Scientist: How can an antibody grip a helical surface where greasy side chains lie among charges of both signs? That is the problem posed by this DUF6074 family protein from Mesorhizobium.

The target is MSVSAFPVSRELSSVRIVADAIARLPNDEAAVLWDETAKHLLSVAIERGHDTDRARTEVVRFFDAVQRMRTTVSSK

The starting Fv is VH: QVQLVQSGAEVKKPGASVKVSCKASGYTFTDYYIHWVRQAPGQGLEWMGWINPKSGKTNFAQIFQGRVTLTRDTSISTAYMDLNRLKSDDTAVYYCARDLLTSDDNGDYAMDVWGAGTTVTVSS VL: DIQMTQSPSSLSASVGDRVTITCQASQDVFGFLNWYQQQPGKAPKLLIYDARTLQTGVPSRFSGSGSGTDFTFTISSLQPEDIGTYYCQQSFDKSTFGGGTKLEIK

In silico complex, binder last:
């Protein structure tokens, strides 16, 4: 068990990696990646000692950051 | 054979409490969360909460917070749902159900094995 | 709390028809979306989990799709034994069922 509860949403390199992968994929594969990434991040947050509410909040913040990165790239 | 066997029908007056049991067999009881779901006559399904039988940890729908207590006895592989301060609109069939994933995972997931339900009738 | 809006509340279809039921969540549930069938007098039965994964033993005429907040359940060719009420359920943040769709054969 992790003794440190670092927020998953603050890993900017992971946000960029996911945003880039989503941009390269067809919509149906992108949706699968989106959902599988969320499931994985939720498991990681629980392993790091976040309670369920905190873990969900971190997942939401992560994907808010991914979405912001996607809309910025798309507008260019 | 994986099975959940629930206690029999209950008739209660308003203000009383009810305790429904759910005995598991055919699998390792402590490995899977148990959910509780109710269904009022002619109505849809309503999730009440879950219990992790390994740790005893619980989680509840907001509307049941403070009225429902979920417990278990691991020595007899049995989960319990207590609902207090009963009202007539608590009349429903109460189901227990096993989570699809193991208790080492997030236990708020799909429900793959269901009990047959316990009818609780609340009337004056 | 995440609200689940299920449509339609009831529908009537003929054997062989394609049937579509939808669920909309009040926020992204990240594919934590499950589908159940409840036949009269019986407990619910899990059909699909993770939005699109068919449960073991469930016929392939049943399928699920969708992402984000919008999810669809499809029966490709309706059979007489498919009558009952269908429920979606989100399991991302606590659990919430949709209001149900009663399916009848005409």
């Amino acid at each position: 068990m992790s003794v440190s509860a670092f927020p998953v949403s603050r890993e900017l390199s992971s946000v960029r990696i996911v945003a880039d992968a989503i941009a390269r994929l067809p919509n149906d594969e992108a949706a699968v990646l989106w959902d599988e990434t969320a499931k994985h991040l939720l498991s990681v947050a629980i392993e790091r000692g976040h309670d369920t509410d905190r873990a969900r909040t971190e997942v939401v913040r992560f994907f808010d950051a991914v979405q912001r990165m996607r809309t910025t790239v798309s507008s260019k | 054979q994986v099975q959940l066997v629930q206690s029999g029908a209950e008739v209660k007056k308003p203000g009383a409490s009810v305790k429904v049991s759910c005995k598991a067999s055919g699998y390792t009881f402590t490995d899977y969360y148990i959910h509780w779901v109710r269904q009022a006559p002619g109505q849809g399904l309503e999730w009440m909460g879950w219990i992790n039988p390994k740790s005893g940890k619980t989680n509840f729908a907001q509307i049941f917070q403070g009225r429902v207590t979920l417990t278990r006895d691991t020595s007899i592989s049995t989960a319990y749902m207590d609902l207090n301060r009963l009202k007539s609109d608590d009349t429903a069939v109460y189901y227990c159900a096993r989570d699809l994933l193991t208790s080492d995972d997030n236990g708020d997931y799909a429900m793959d094995v269901w009990g047959a339900g316990t009818t609780v009738t609340v009337s004056s | 709390d995440i609200q689940m809006t299920q449509s339609p509340s009831s529908l009537s279809a003929s054997v062989g028809d394609r049937v579509t039921i939808t669920c909309q969540a009040s926020q992204d549930v990240f594919g934590f979306l499950n589908w159940y069938q409840q036949q009269p007098g019986k407990a619910p039965k899990l059909l699909i989990y993770d939005a699109r994964t068919l449960q073991t033993g469930v016929p392939s005429r049943f399928s699920g799709s969708g992402s984000g907040t919008d999810f669809t359940f499809t029966i490709s060719s309706l059979q007489p034994e498919d009558i009952g009420t269908y429920y979606c359920q989100q399991s991302f943040d606590k659990s919430t069922f949709g209001g149900g769709t009663k399916l009848e054969i005409k």

HC and LC denote the antibody's heavy and light chains, each numbered sequentially.

Colleague: All structures and binding outcomes here are computed, not measured. Each variant is compared with the template, the best design so far.

Scientist: LC Asp28 hydrogen-bonds to target Trp34. LC Phe30 packs against target Trp34, Ala38, Val59 and Phe63, and LC Asp93 pairs with target Arg56. What does LC Asp28Tyr/Phe30Tyr/Asp93Asn mean for engagement?

Colleague: Much weaker engagement is predicted, with no reliable pose. A hydroxyl may suit Phe30's greasy surroundings poorly, but the substitutions can't be separated.

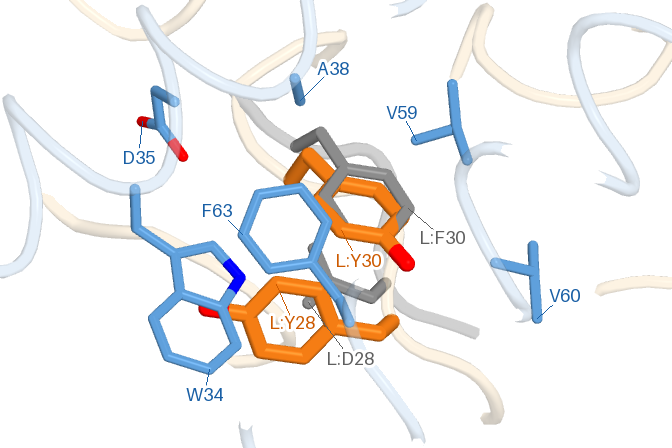
LC Phe30Tyr/Asp28Tyr near target Trp34, Asp35 and Phe63, with old side chains gray, new ones orange and target residues blue. Here and below, any dashes link polar atoms that lie close in one sampled model; the text counts only contacts that most of the models share.

Scientist: HC Asn106 rests on target Leu42, and HC Tyr109 grazes target Lys39. Would HC Asn106Thr/Tyr109Asp with LC Asp93Glu, at the Arg56 contact, bind weaker or stronger?

Colleague: Weaker, by prediction. Thr106 only brushes target Ile46 and Arg56, Asp109 finds no steady partner, and Glu93 scarcely reaches Arg56. Lost packing and the lost salt bridge may both contribute.

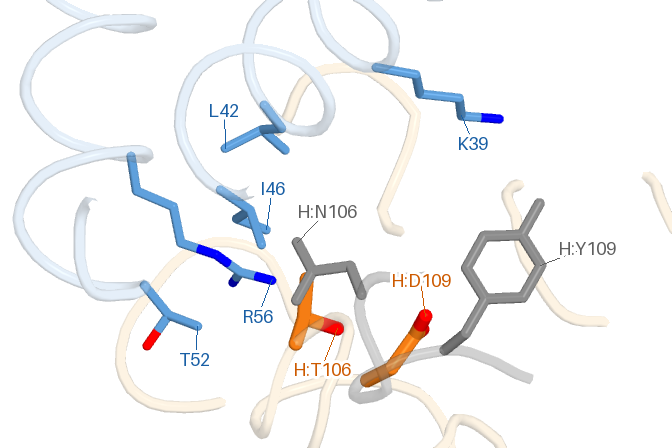
HC Asn106Thr/Tyr109Asp near target Lys39, Leu42, Ile46 and Arg56.

Scientist: LC Asp50 forms a salt bridge with target Lys39. What does LC Asp50Glu do to affinity?

Colleague: Predicted affinity holds steady, so the template stays. The longer acid keeps the bridge, though it lies near the like-charged target Glu36. Either length seems acceptable.

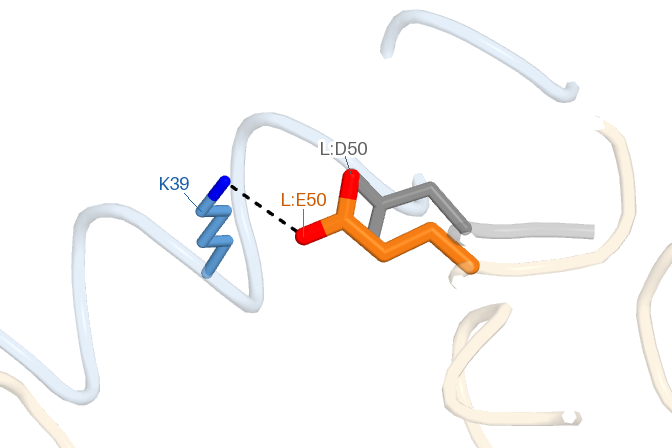
LC Asp50Glu beside target Lys39.

Scientist: Predict engagement for HC Asn106Phe with LC Phe30Tyr/Asp93Val, changing the contacts with target Leu42, the Trp34 patch and Arg56, respectively.

Colleague: Probably far weaker; the model settles on no pose. Again a hydroxyl enters the hydrophobic patch and Arg56 loses its acid, and either could matter.

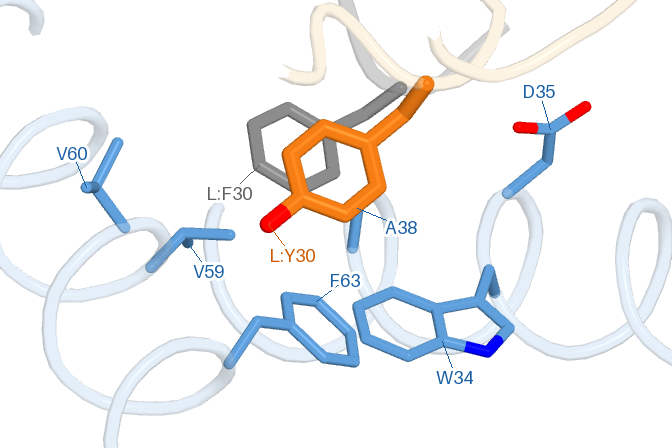
LC Phe30Tyr among target Trp34, Ala38, Val59 and Phe63.

Scientist: LC Arg52 touches target Val32 and bridges to Asp35. LC Phe92 packs on target Arg56, Val59 and Val60, its backbone hydrogen-bonding to Arg56. Is LC Arg52Asp/Phe92His/Asp93Tyr weaker or stronger?

Colleague: Much weaker is the prediction, without a trustworthy pose. Plausibly, an acid facing Asp35 repels it, while the other substitutions cost hydrophobic contact and a salt bridge.

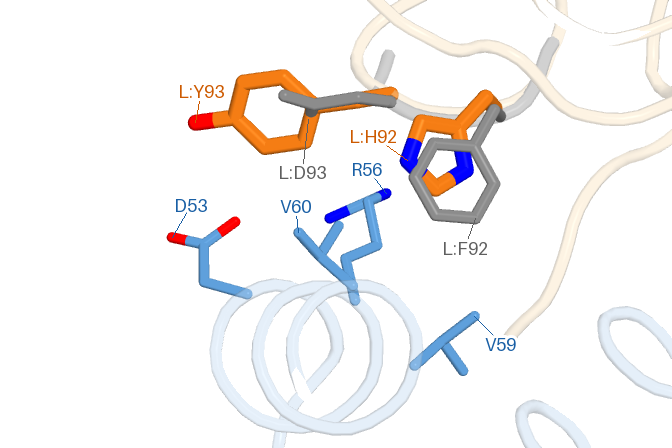
LC Phe92His/Asp93Tyr overlaid on the template's pose, near target Asp53, Arg56, Val59 and Val60.

Scientist: LC Gly31's backbone hydrogen-bonds to target Asp35, and LC Lys94 brushes target Arg56 next to Asp93's bridge. How does LC Gly31Ser/Asp93Leu/Lys94Gln affect affinity?

Colleague: Computed affinity falls sharply, and placement becomes uncertain. Serine might crowd a close backbone approach, and leucine cannot pair with arginine, but neither is tested alone.

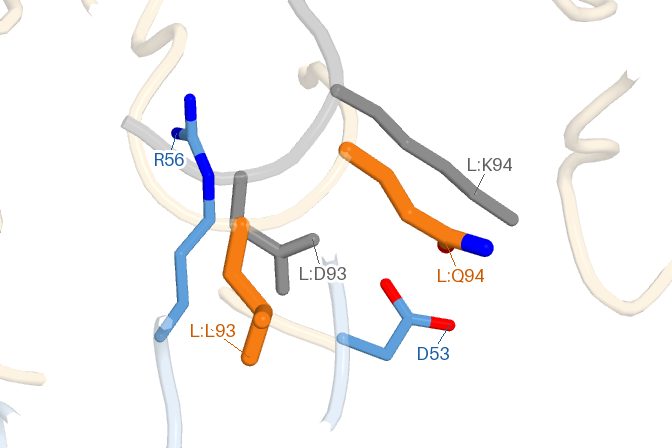
LC Asp93Leu/Lys94Gln near target Asp53 and Arg56.

Scientist: What follows from LC Arg52Ile alone, where the arginine meets target Val32 and Asp35?

Colleague: Engagement is expected to be far weaker, with no dependable pose. Isoleucine could offer Val32 a greasy surface but offers Asp35 nothing, so the positive charge probably matters in this template.

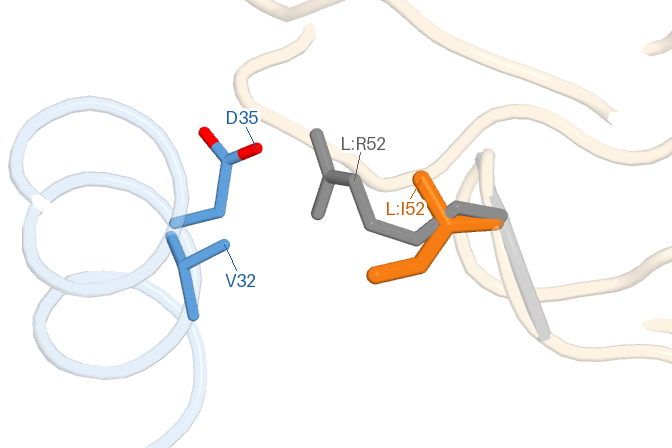
LC Arg52Ile overlaid on the template's pose, beside target Val32 and Asp35.

Scientist: LC Phe32 packs against target Lys39 and Leu42. Take HC Tyr109Ala with LC Phe32Trp/Phe92Trp, also altering the light touch on Lys39 and the packing around Arg56. Weaker or stronger?

Colleague: Weaker, the model suggests, and no convincing pose emerges. Two larger rings may overfill the interface, though the missing tyrosine could contribute.

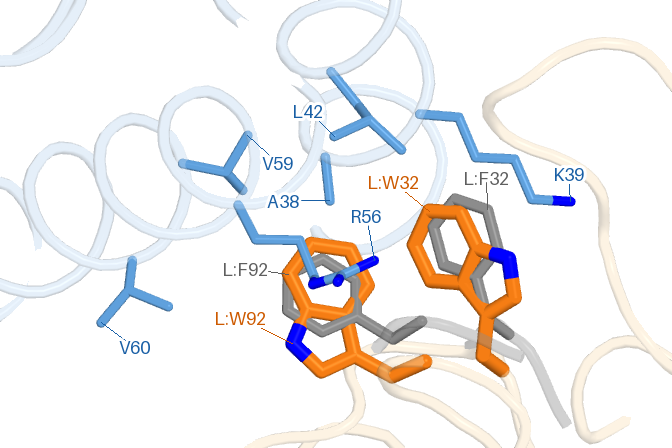
LC Phe92Trp/Phe32Trp near target Lys39, Leu42, Arg56 and Val60.

Scientist: LC Phe30Val/Asp50Pro/Asp93Gln replaces the ring against target Trp34 and the acids paired with target Lys39 and Arg56. What happens to affinity?

Colleague: It drops steeply in the prediction, leaving the pose unresolved. Valine probably underfills the patch, and neither replacement for the acids can form a salt bridge.

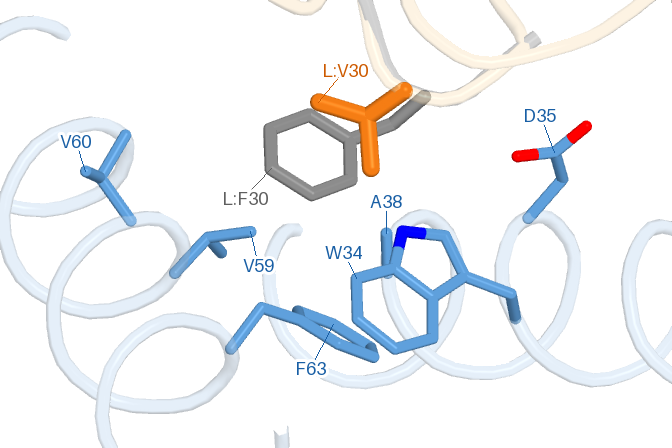
LC Phe30Val overlaid on the template's pose, near target Trp34, Ala38, Val59 and Phe63.

Scientist: Predict engagement for HC Tyr109Phe with LC Asp50Glu/Phe92His. The first two positions meet target Lys39, the third Arg56 and the valines.

Colleague: Probably much weaker, with no credible placement. Asp50Glu is neutral alone, so suspicion falls on the polar histidine or the lost tyrosine hydroxyl.

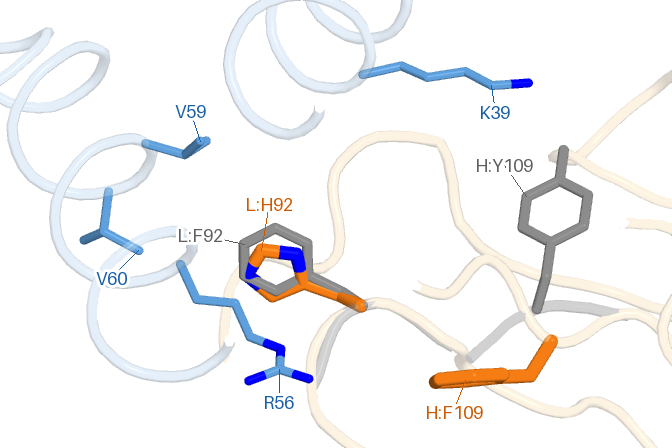
LC Phe92His and HC Tyr109Phe overlaid on the template's pose, near target Lys39, Arg56, Val59 and Val60.

Scientist: Would HC Asn106Glu with LC Asp28Glu/Asp50Glu bind weaker or stronger? The old residues contact target Leu42, Trp34 and Lys39, respectively, and Asp28 lies near target Asp35.

Colleague: Stronger, by prediction, and all three enter the template. Glu106 packs on target Ile46, Glu50 keeps its bridge, and Glu28 holds Trp34 without the close approach to Asp35. LC Ser67 gains contacts with target Ala31 and Asp35, while LC Phe92 loses Val59. Longer reach and less repulsion may help, but no single substitution earns the credit.

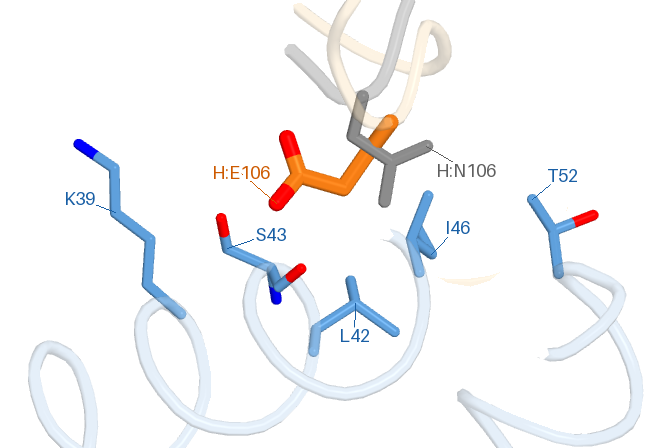
HC Asn106Glu near target Leu42, Ser43 and Ile46.

Scientist: What does LC Phe30Tyr/Gly31Asn/Arg52His do to affinity? Phe30 covers the target's Trp34 patch, and the other two hold target Asp35.

Colleague: Modelled affinity falls greatly, and no pose is dependable. Mostly uncharged histidine probably substitutes poorly for arginine, echoing isoleucine, though the other changes may add to the loss.

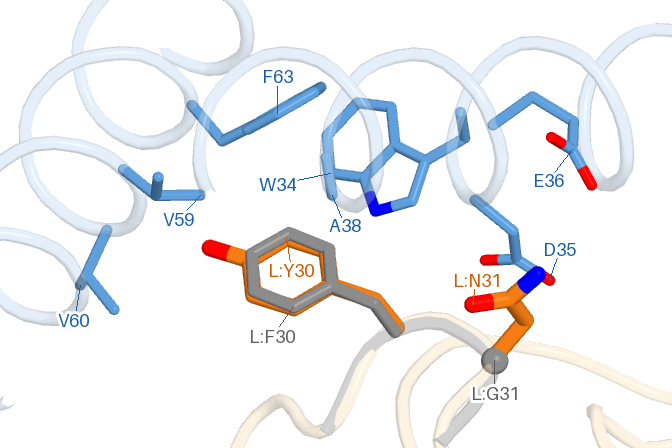
LC Phe30Tyr/Gly31Asn overlaid on the template's pose, near target Trp34, Asp35 and Phe63.

Scientist: LC Phe92 now packs on target Arg56 and Val60, retaining its backbone hydrogen bond. What about engagement with LC Phe92His alone?

Colleague: Far weaker engagement is expected. The antibody shifts to a different pose, with His92 against target Arg10. A smaller, polar ring seems unable to secure the original site.

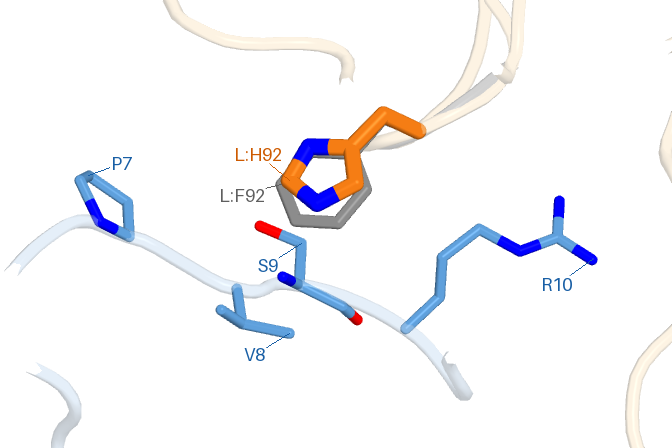
LC Phe92His near target Pro7, Val8, Ser9 and Arg10, with the template superimposed on the variant's pose.

Scientist: And LC Phe92Met, at those same Arg56 and Val60 contacts: weaker or stronger?

Colleague: Much weaker, according to the model. Methionine keeps the backbone bond and Arg56 packing but loses Val60. Together with histidine, this suggests that the position needs a broad, nonpolar ring.

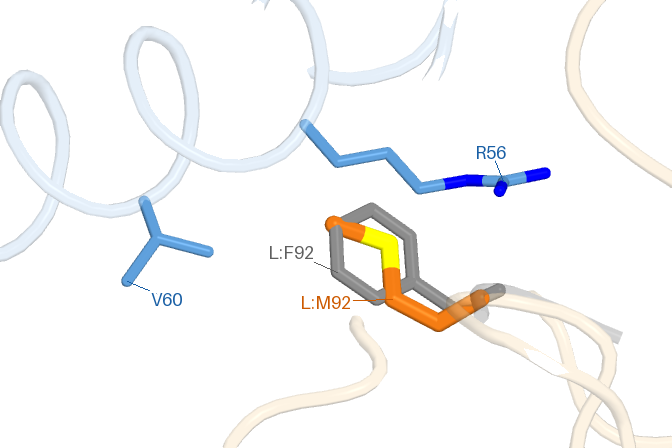
LC Phe92Met beside target Arg56 and Val60.

Scientist: LC Glu28 bonds to target Trp34, Phe30 covers the adjoining patch, and Phe32 rests on target Lys39. How does LC Glu28Asp/Phe30Val/Phe32Leu affect affinity?

Colleague: Predicted affinity falls a long way, with no settled pose. The starting design accommodates Asp28, so removing the two rings is the likelier cause.

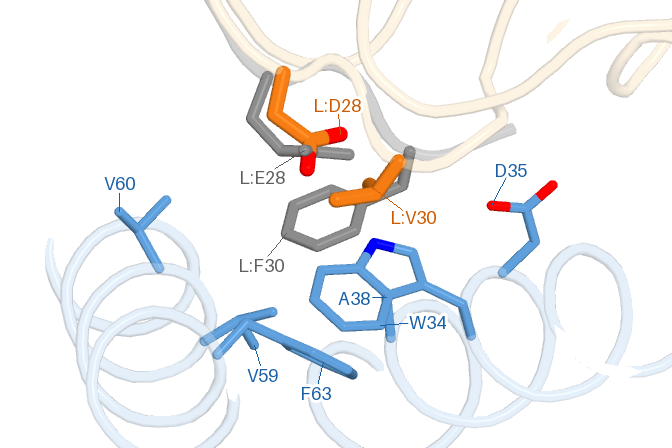
LC Phe30Val/Glu28Asp overlaid on the template's pose, near target Trp34, Asp35 and Phe63.

Scientist: HC Asp99, Asp105 and Gly107, in the third heavy-chain loop, have no steady target contacts. Predict engagement for HC Asp99Asn/Asp105Met/Gly107Ile.

Colleague: Probably stronger, and this becomes the template. Met105 packs on target Ser43 and Ile107 on Leu42 and Ile46, while Asn99 still has no steady partner. Covering that greasy surface plausibly outweighs losing LC Ser67's contacts and bringing LC Glu28 near target Asp35, though individual contributions are unknown.

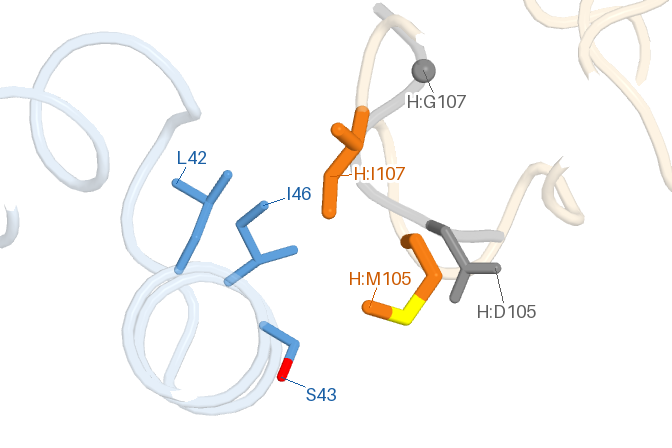
HC Gly107Ile/Asp105Met near target Leu42, Ser43 and Ile46.

Scientist: In this template LC Phe32 packs on target Lys39 and Leu42. Is LC Phe32Met weaker or stronger?

Colleague: Stronger, by prediction, so it is kept. Methionine preserves both contacts. LC Phe92 gains target Leu42, and LC Lys94 bridges to target Asp53, while LC Arg52 loses its Asp35 bridge and LC Phe30 loses a contact with target Val60. A flexible side chain may let the interface settle differently.

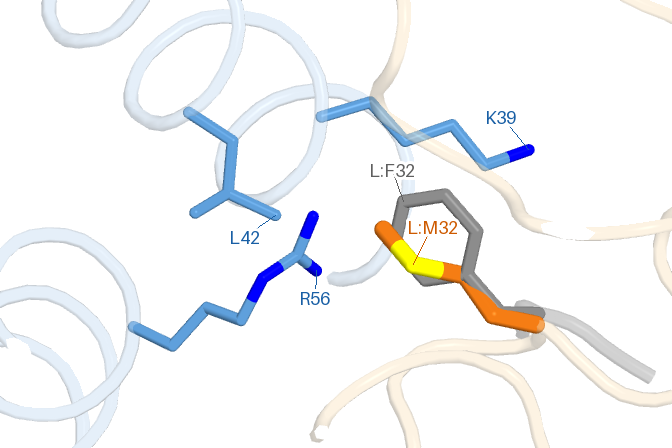
LC Phe32Met near target Lys39, Leu42 and Arg56.

Scientist: Which design is best overall?

Colleague: That one, carrying HC Asp99Asn/Asp105Met/Asn106Glu/Gly107Ile and LC Asp28Glu/Phe32Met/Asp50Glu. It is predicted to bind far better than the start, with moderate confidence in its interface.

Its sequence is VH: QVQLVQSGAEVKKPGASVKVSCKASGYTFTDYYIHWVRQAPGQGLEWMGWINPKSGKTNFAQIFQGRVTLTRDTSISTAYMDLNRLKSDDTAVYYCARNLLTSDMEIDYAMDVWGAGTTVTVSS VL: DIQMTQSPSSLSASVGDRVTITCQASQEVFGMLNWYQQQPGKAPKLLIYEARTLQTGVPSRFSGSGSGTDFTFTISSLQPEDIGTYYCQQSFDKSTFGGGTKLEIK

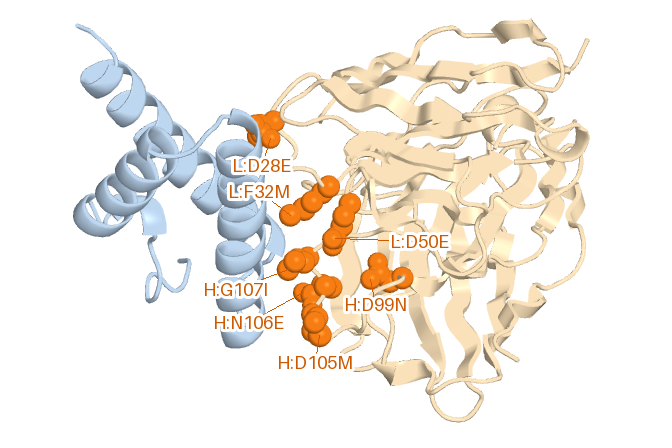
The whole final complex, with the target pale blue, the binder pale orange and side chains differing from the start as orange spheres.

Scientist: So what does this target want?

Colleague: The predictions favor a hydrophobic center with polar partners around it. Phenylalanine at LC 92 has the clearest support, covering target Leu42, Arg56, Val59 and Val60. LC Phe30 fills the Trp34 and Phe63 patch, although its replacements come only in combinations. Flexible LC Met32 and aliphatic HC Ile107 suit target Lys39 and Leu42, with HC Glu106 reaching Ile46.

Around these, the models favor acids at LC 28 for target Trp34 and LC 50 for Lys39. LC Lys94 and HC Asn59 meet target Asp53, and HC Tyr109 hydrogen-bonds to Arg56.

They argue against histidine or methionine at LC 92 and, less directly, against shrinking or hydroxylating LC Phe30. Replacing LC Arg52 also looks risky, though its salt bridge is absent from the final model. Variants replacing LC Gly31 or Asp93 all fare worse in the predictions, but always with other substitutions that could be responsible.